A nanobody against the helical face of a dodecin domain

A histidine stood partway along a helix of the target, a dodecin domain-containing protein from Actinomycetota. Its ring, able both to stack and to hydrogen-bond, lay between acidic residues on one side and small aliphatic ones on the other. The binder was a nanobody, numbered here sequentially along its chain, as is the target. All structures and outcomes were computed rather than measured, so each verdict on binding is a prediction drawn from a modelled interface.

Target sequence: MHPTRLGHVEERRPSRVLRPGTMPGEEVVMSDYIERGAIKVIEVIGVSTESFEDAVHQAVAKAAESVRGITGIEVTNLSGQVRDGRISQYRAAVKLAFTVR

Starting nanobody: DVQLVESGGGLVQPGGSLRLSCAYSGSVSSITIMDWYRQAPGKERELVAGIAVYRGTYADSTNYADSVKGRFTISRDSAKNTVYLQMNSLKPEDTAVYYCNAKAVSSYRLYDYWGQGTQVTVSS

This is the structural model for those sequences.
Amino acid sequence: MHPTRLGHVEERRPSRVLRPGTMPGEEVVMSDYIERGAIKVIEVIGVSTESFEDAVHQAVAKAAESVRGITGIEVTNLSGQVRDGRISQYRAAVKLAFTVR
Amino acid sequence: DVQLVESGGGLVQPGGSLRLSCAYSGSVSSITIMDWYRQAPGKERELVAGIAVYRGTYADSTNYADSVKGRFTISRDSAKNTVYLQMNSLKPEDTAVYYCNAKAVSSYRLYDYWGQGTQVTVSS
């Protein structure tokens, strides 16, 4: 076989288009449009000693260890443990959506 | 914002090897997931390999599609802000455009970033 021509990429058609490295990121939300199918949701509580945003980061990274294809998140609760007048642990409850195969 | 640039694609014989690179820049500390996807002609884009990125000193966690386990290895060099896909024992079925994807958390939202893709062709 000779010229292998994969000439074209068949992209999913979201409202946003893939572009070389200069495009702003697209927000991935739980309400992203699908016509039919199912979305599985899990909830993970992320924890951090640094910030609520880091707690969310930890939740997403931890979920990615066990599930593939995360398509959206929703932070449902932020809470913290207090010791000696300071937040000693930040907690974020995060729902994570992914498509079911 | 995060920018991604893939490289390393090409033509290779069955049984050969290639290493893809994805250089990432911008708000790199916000990245939580780096993935490689691929799309063959007439097929839907599929997730090939992924890496969960922790902040701090925790080790990254990797995962693979069943069709590539044992042949492909995803890795990250944080000093070079680059994710690699080492592809060994390549088969014609691996022919596709390979895309780098990053997911980042900012302002309690998840954002999705894509590279332009790099062609991998496995053919005699």

In the starting model, the nanobody's CDR1 and CDR2 loops covered the target helix from Asp54 through His57 to Glu65. CDR3 ran from the target's Phe52 across Ile73 to an acidic loop at Glu26 to Val28. Each trial altered the parent sequence, meaning the best design up to that point.

Trial 1 made the substitution A52F in CDR2, where the alanine had rested against the target's Ala61. The variant was predicted to bind worse and had no reliable pose. A phenyl ring was probably too large for a position so close to the helix.

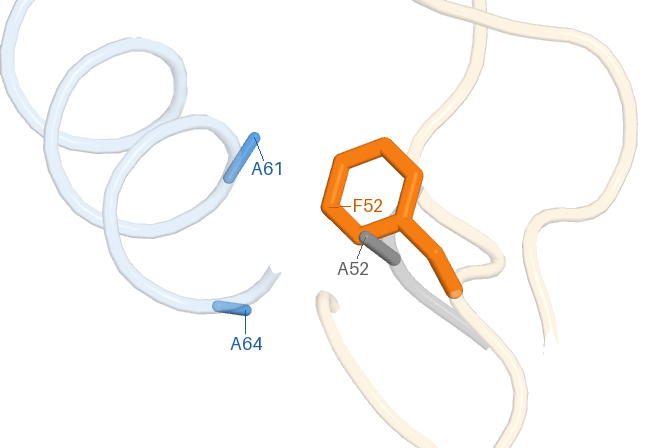
A52F is shown near target Ala61 and Ala64, with the old side chain gray, the new one orange and target residues blue. The close-ups each come from a single predicted structure, whose polar contacts are dashed; some don't hold up in repeat predictions, and the text doesn't count them.

Trial 2 combined V53M in CDR2 with Y111L in CDR3. The valine's backbone had hydrogen-bonded to target His57, and the tyrosine had lain against target Glu26 and Glu27. The calculation disfavored the pair. With no dependable placement of the binder, neither substitution could be singled out.

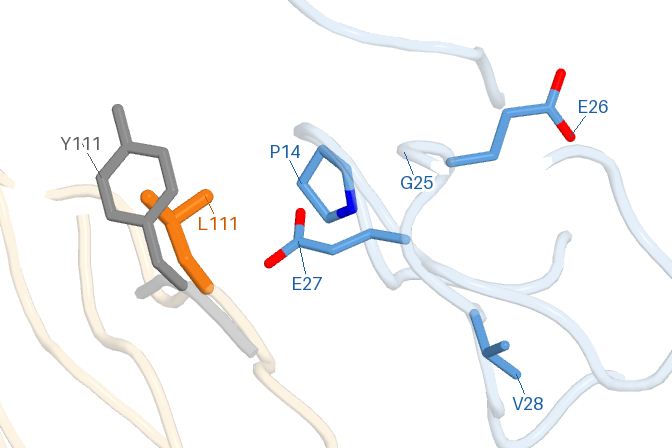
Y111L is shown with target Pro14 and Gly25 to Val28.

Trial 3 paired V53E with Y54N. Beside the valine's backbone bond to target His57, the tyrosine had covered target Ala61, Lys62 and Glu65, hydrogen-bonding to the glutamate. The modelled interface deteriorated, and the pose became uncertain. Losing the ring may have cost packing, or the added charge may have suited the acidic helix poorly.

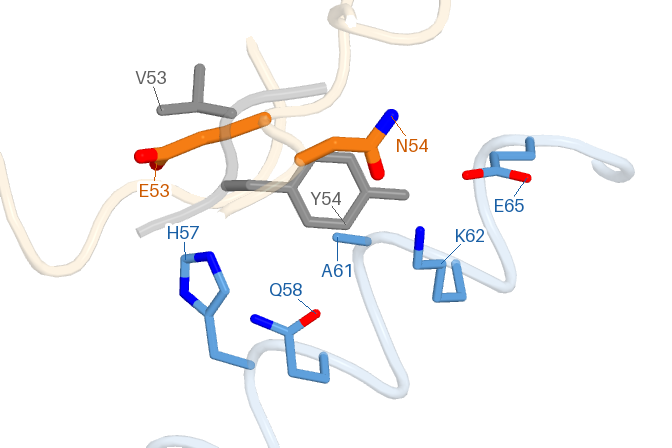
V53E and Y54N are shown with target His57, Gln58, Ala61, Lys62 and Glu65.

Trial 4 introduced A52V and S107R. The alanine had touched target Ala61, while the CDR3 serine had made a backbone hydrogen bond to target Glu53. This variant was predicted to bind better and became the parent sequence. In a shifted pose, the binder's Val52 met both Ala61 and Ala64, and its Arg107 only grazed Glu53. Binder Tyr54 gained packing and a hydrogen bond with target Asp54, while binder Val53 lost its bond to His57. Valine may have filled a space too small for phenylalanine, and arginine may have complemented the local negative charge, but their contributions could not be separated.

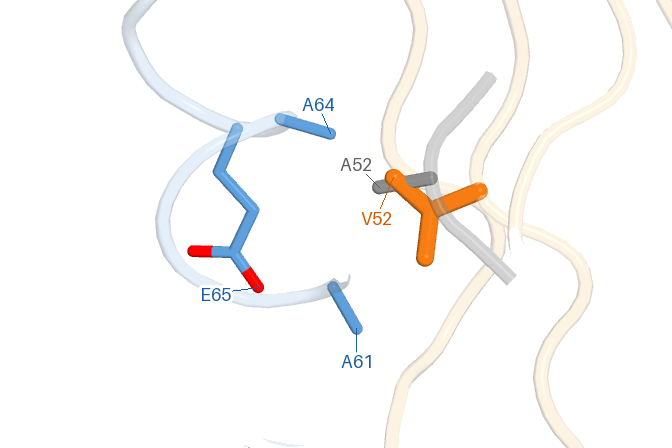
A52V is shown with target Ala61, Ala64 and Glu65.

Trial 5 tested Y58F, removing the hydroxyl from a CDR2 tyrosine that had only brushed target Lys62. Predicted binding was essentially unchanged, and the parent sequence was kept. The phenylalanine made no lasting contact, suggesting that the hydroxyl had contributed little.

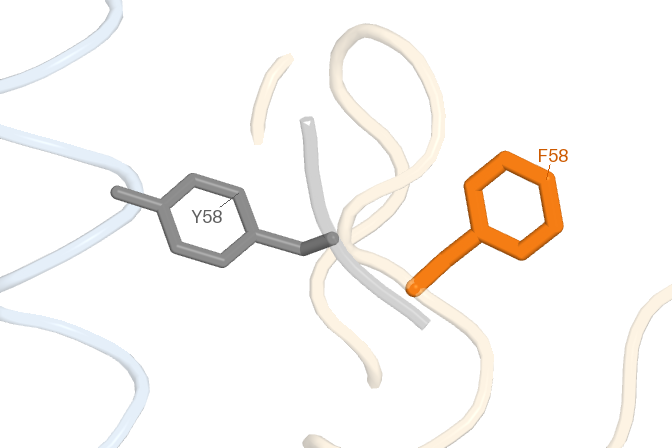
Y58F is shown with the old binder laid onto the new pose and no target residue close enough to draw.

Trial 6 made L110Y in CDR3. The leucine had lain on Gly72 and Ile73 of a target strand, its backbone hydrogen-bonded to that of target Val28. The substitution was strongly disfavored by the calculation. Tyrosine spread across Ile70 to Ile73 and hydrogen-bonded to the Ile70 backbone, but the pairing with Val28 disappeared, as did the contacts of binder Tyr99 and Trp114 with target Leu18. The longer side chain perhaps gained its contacts by disturbing the loop around it.

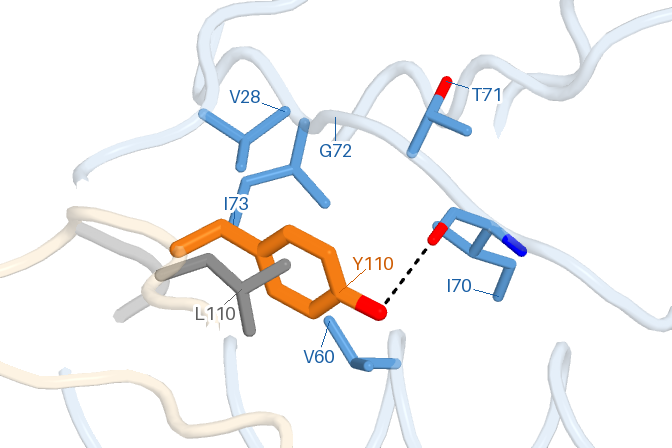
L110Y is shown with target Val28, Val60 and Ile70 to Ile73.

Trial 7 introduced Y108K, replacing a CDR3 ring that had nestled among the target's Phe52, Glu53, Val56 and Leu78. The variant was predicted to bind far worse, and no trustworthy pose emerged. Despite the nearby glutamate, this patch was mostly nonpolar and probably a poor place for a charged amine.

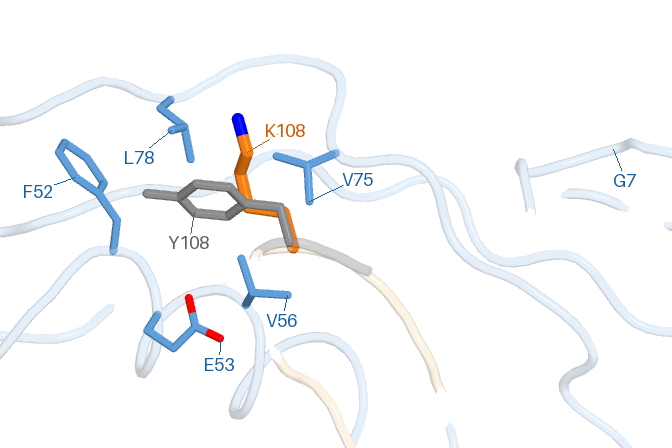
Y108K is shown with target Phe52, Glu53, Val56, Val75 and Leu78.

Trial 8 made D112L. This CDR3 aspartate had touched target Val28 and formed a backbone-to-backbone hydrogen bond with target Glu26. The modelled interface improved, and the substitution was carried forward. Leucine itself made only glancing contact with target Ile70 and Thr71, but the pose moved. The binder's Ile33 now reached Val60, its Lys103 reached Ile70 and its Leu110 reached Thr71, while a few contacts lapsed, including that of binder Val52 with Ala64. Removing a carboxylate from beside an acidic loop may have eased repulsion and let the binder settle differently.

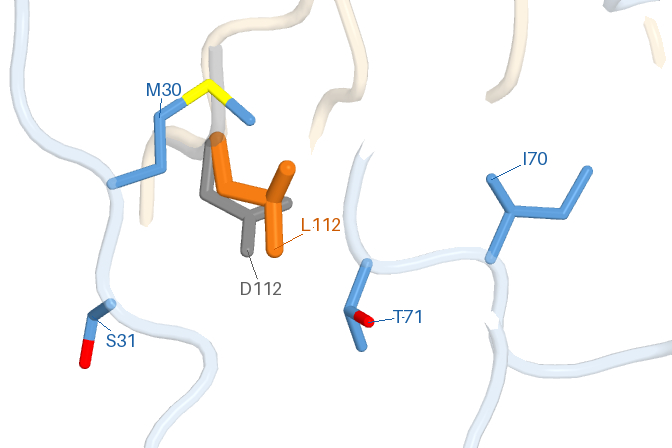
D112L is shown with target Met30, Ser31, Ile70 and Thr71, the old binder laid onto the new pose.

Trial 9 tested T57P in CDR2, where the threonine had been at the fringe of target Gln58. Proline was predicted to stabilize the complex and joined the parent sequence. It touched Gln58 just as lightly, but binder Thr32 gained a hydrogen bond to target His57, and binder Tyr54 came against Gln58. The binder's Ser30 lost its backbone bond to His57, and contacts with target Arg68 and Leu78 were reduced. Because proline restricts the backbone, it may have helped by holding CDR2 in a suitable shape.

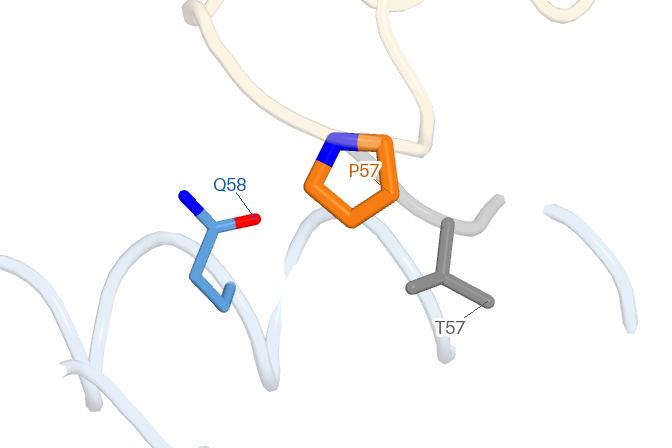
T57P is shown beside target Gln58.

Trial 10 enlarged a CDR3 aromatic residue with Y111W. By then the tyrosine scarcely reached target Glu27. The calculation showed no clear preference, so tyrosine stayed. Tryptophan found no stable contact, consistent with a position outside the main interface.

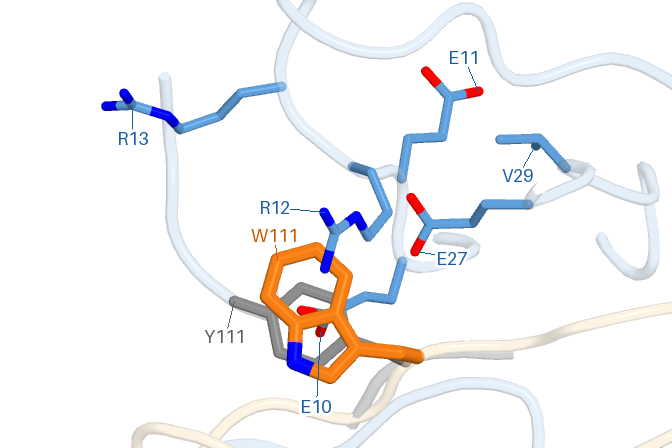
Y111W is shown with target Glu10 to Arg13, Glu27 and Val29.

Trial 11 placed proline late in CDR3 with Y113P, where the tyrosine had made slight contact with target Glu26. The modelled interface deteriorated sharply, leaving no well-defined pose. So small a contact could hardly explain the result. More likely proline, lacking an amide hydrogen, distorted the base of the loop.

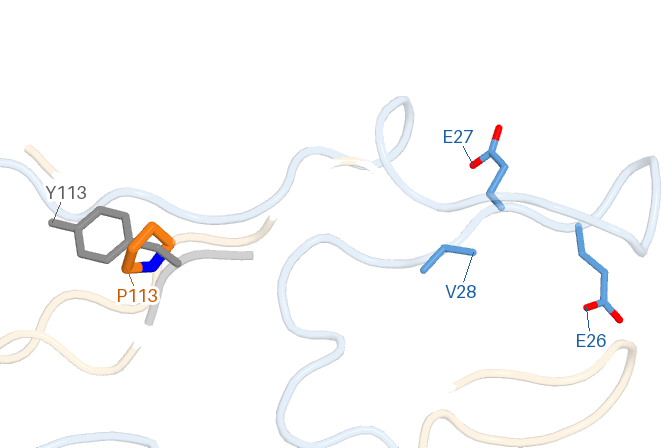
Y113P is shown with target Glu26, Glu27 and Val28.

Trial 12 combined Y54T and L112F. The tyrosine had lain along target Asp54, His57 and Gln58, hydrogen-bonding to the aspartate, while the leucine had skimmed target Val28 and Ile70. Together they were predicted to destabilize the complex severely. Threonine held no contact, and phenylalanine leaned on Val28 and Thr71. The pose shifted, breaking the salt bridge from binder Arg55 to target Glu50 and parting binder Lys103 from Ile70. Loss of the tyrosine was a plausible cause, though the bulkier residue in CDR3 could also have been responsible.

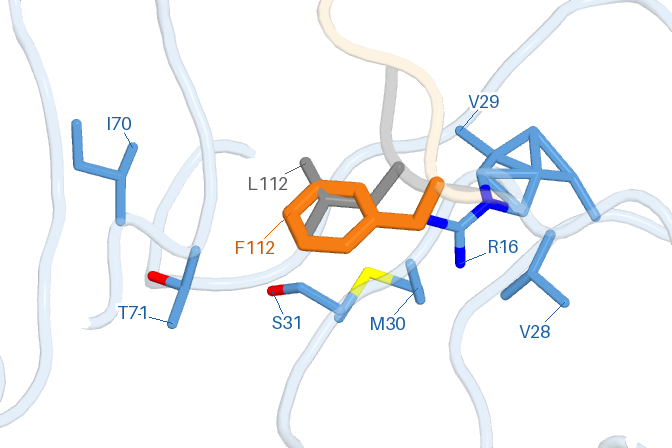
L112F is shown with target Arg16, Val28 to Ser31, Ile70 and Thr71.

Trial 13 made Y54L and L110D, replacing the same tyrosine on the helix and the leucine that covered target Gly72 and Ile73. The calculation heavily disfavored the combination and could not place it with confidence. Leucine could not supply the tyrosine's hydrogen bond, and aspartate would have brought charge to a nonpolar surface, so either might have accounted for the loss.

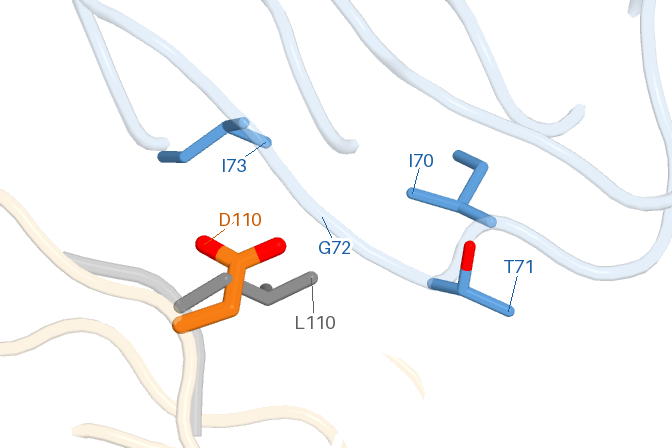
L110D is shown with target Ile70 to Ile73, the variant laid onto the earlier design's pose.

Trial 14 introduced S106E at a CDR3 serine in marginal contact with target Glu53. Predicted binding stayed about level, and the serine was retained. The pose shifted and the new glutamate made no persistent contact, so its charge probably remained in solvent.

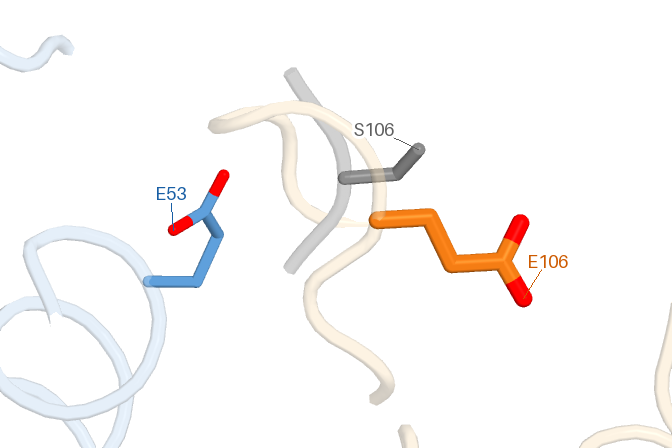
S106E is shown near target Glu53.

Trial 15 tested K103W, where the CDR3 lysine had rested on target Ile70. The variant was predicted to bind much worse. Tryptophan touched target Val28, Ile70 and Thr71, and in a shifted pose the framework gained contacts with target Val17, Ala64 and Arg68. These additions did not explain the decline, although the large ring may have strained the fit, or the positive charge may have been missed.

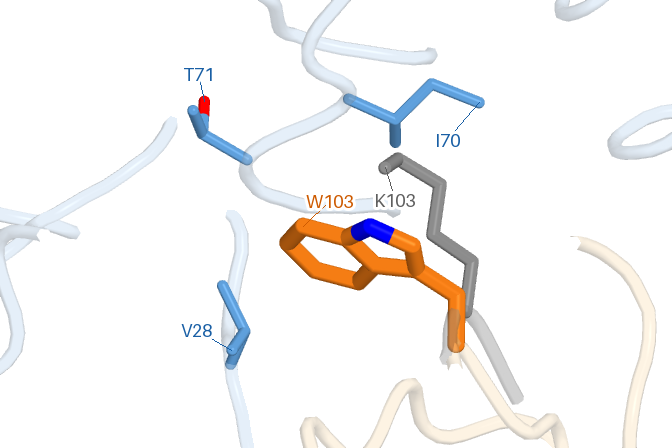
K103W is shown with target Val28, Ile70 and Thr71.

Trial 16 made Y108L, at the tyrosine then lying on target Phe52, Glu53 and Val56. The modelled interface neither improved nor deteriorated appreciably, and the parent sequence stood. Leucine kept Phe52 and Glu53 but not Val56, and a shift in pose brought binder Thr32 against target His57. Set beside the lysine result, this suggested that nonpolar bulk mattered more here than an aromatic ring.

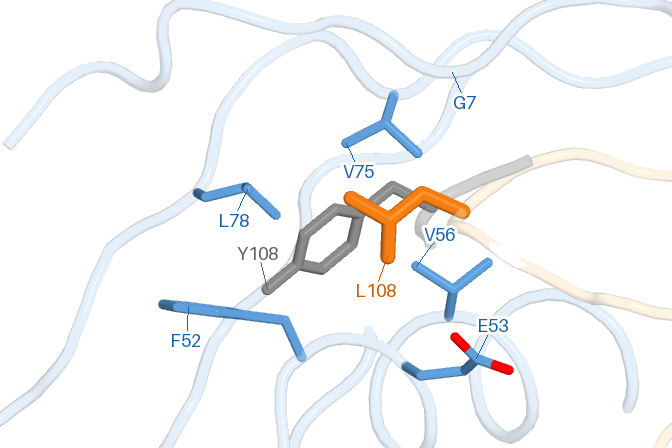
Y108L is shown with target Phe52, Glu53, Val56, Val75 and Leu78.

The best design was that of trial 9, carrying A52V, T57P, S107R and D112L. It had a confidently modelled interface and was predicted to bind far better than the starting nanobody.

Final nanobody: DVQLVESGGGLVQPGGSLRLSCAYSGSVSSITIMDWYRQAPGKERELVAGIVVYRGPYADSTNYADSVKGRFTISRDSAKNTVYLQMNSLKPEDTAVYYCNAKAVSRYRLYLYWGQGTQVTVSS

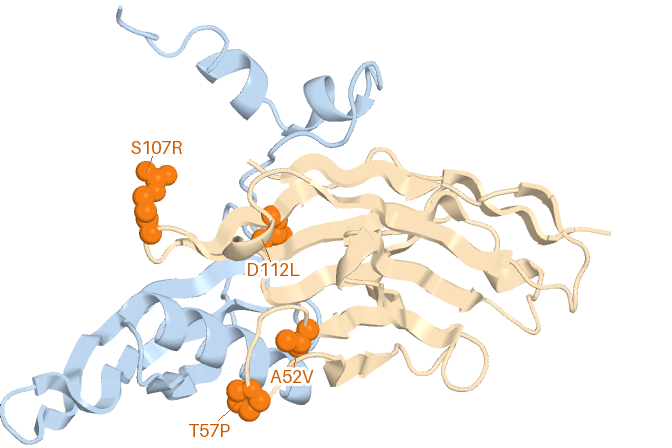
The whole final complex is shown with the target pale blue, the binder pale orange and side chains that differ from the start as orange spheres.

The predictions favored a binder centred on the target's His57, which hydrogen-bonded to binder Thr32 and the backbone of binder Val105 and lay against binder Tyr54. That tyrosine and binder Arg55 engaged target Asp54, with the arginine also bridging to Glu50. Every variant lacking the tyrosine was disfavored, though each carried a second substitution. Nonpolar surfaces appeared to call for side chains of fitting size on the binder: a small one such as valine at 52 over Ala61, tyrosine or leucine at 108 by Phe52, and leucine at 110 over Gly72 and Ile73. Lysine at 103 against Ile70, leucine rather than aspartate at 112, and proline at 57 were also preferred, while the substitutions tried alone at binder positions 58, 106 and 111 made little difference. The calculations argued against large rings at 52, 103 and 110, charge at 108 and possibly 110, and proline at 113, and they did not reward extra contacts for their own sake.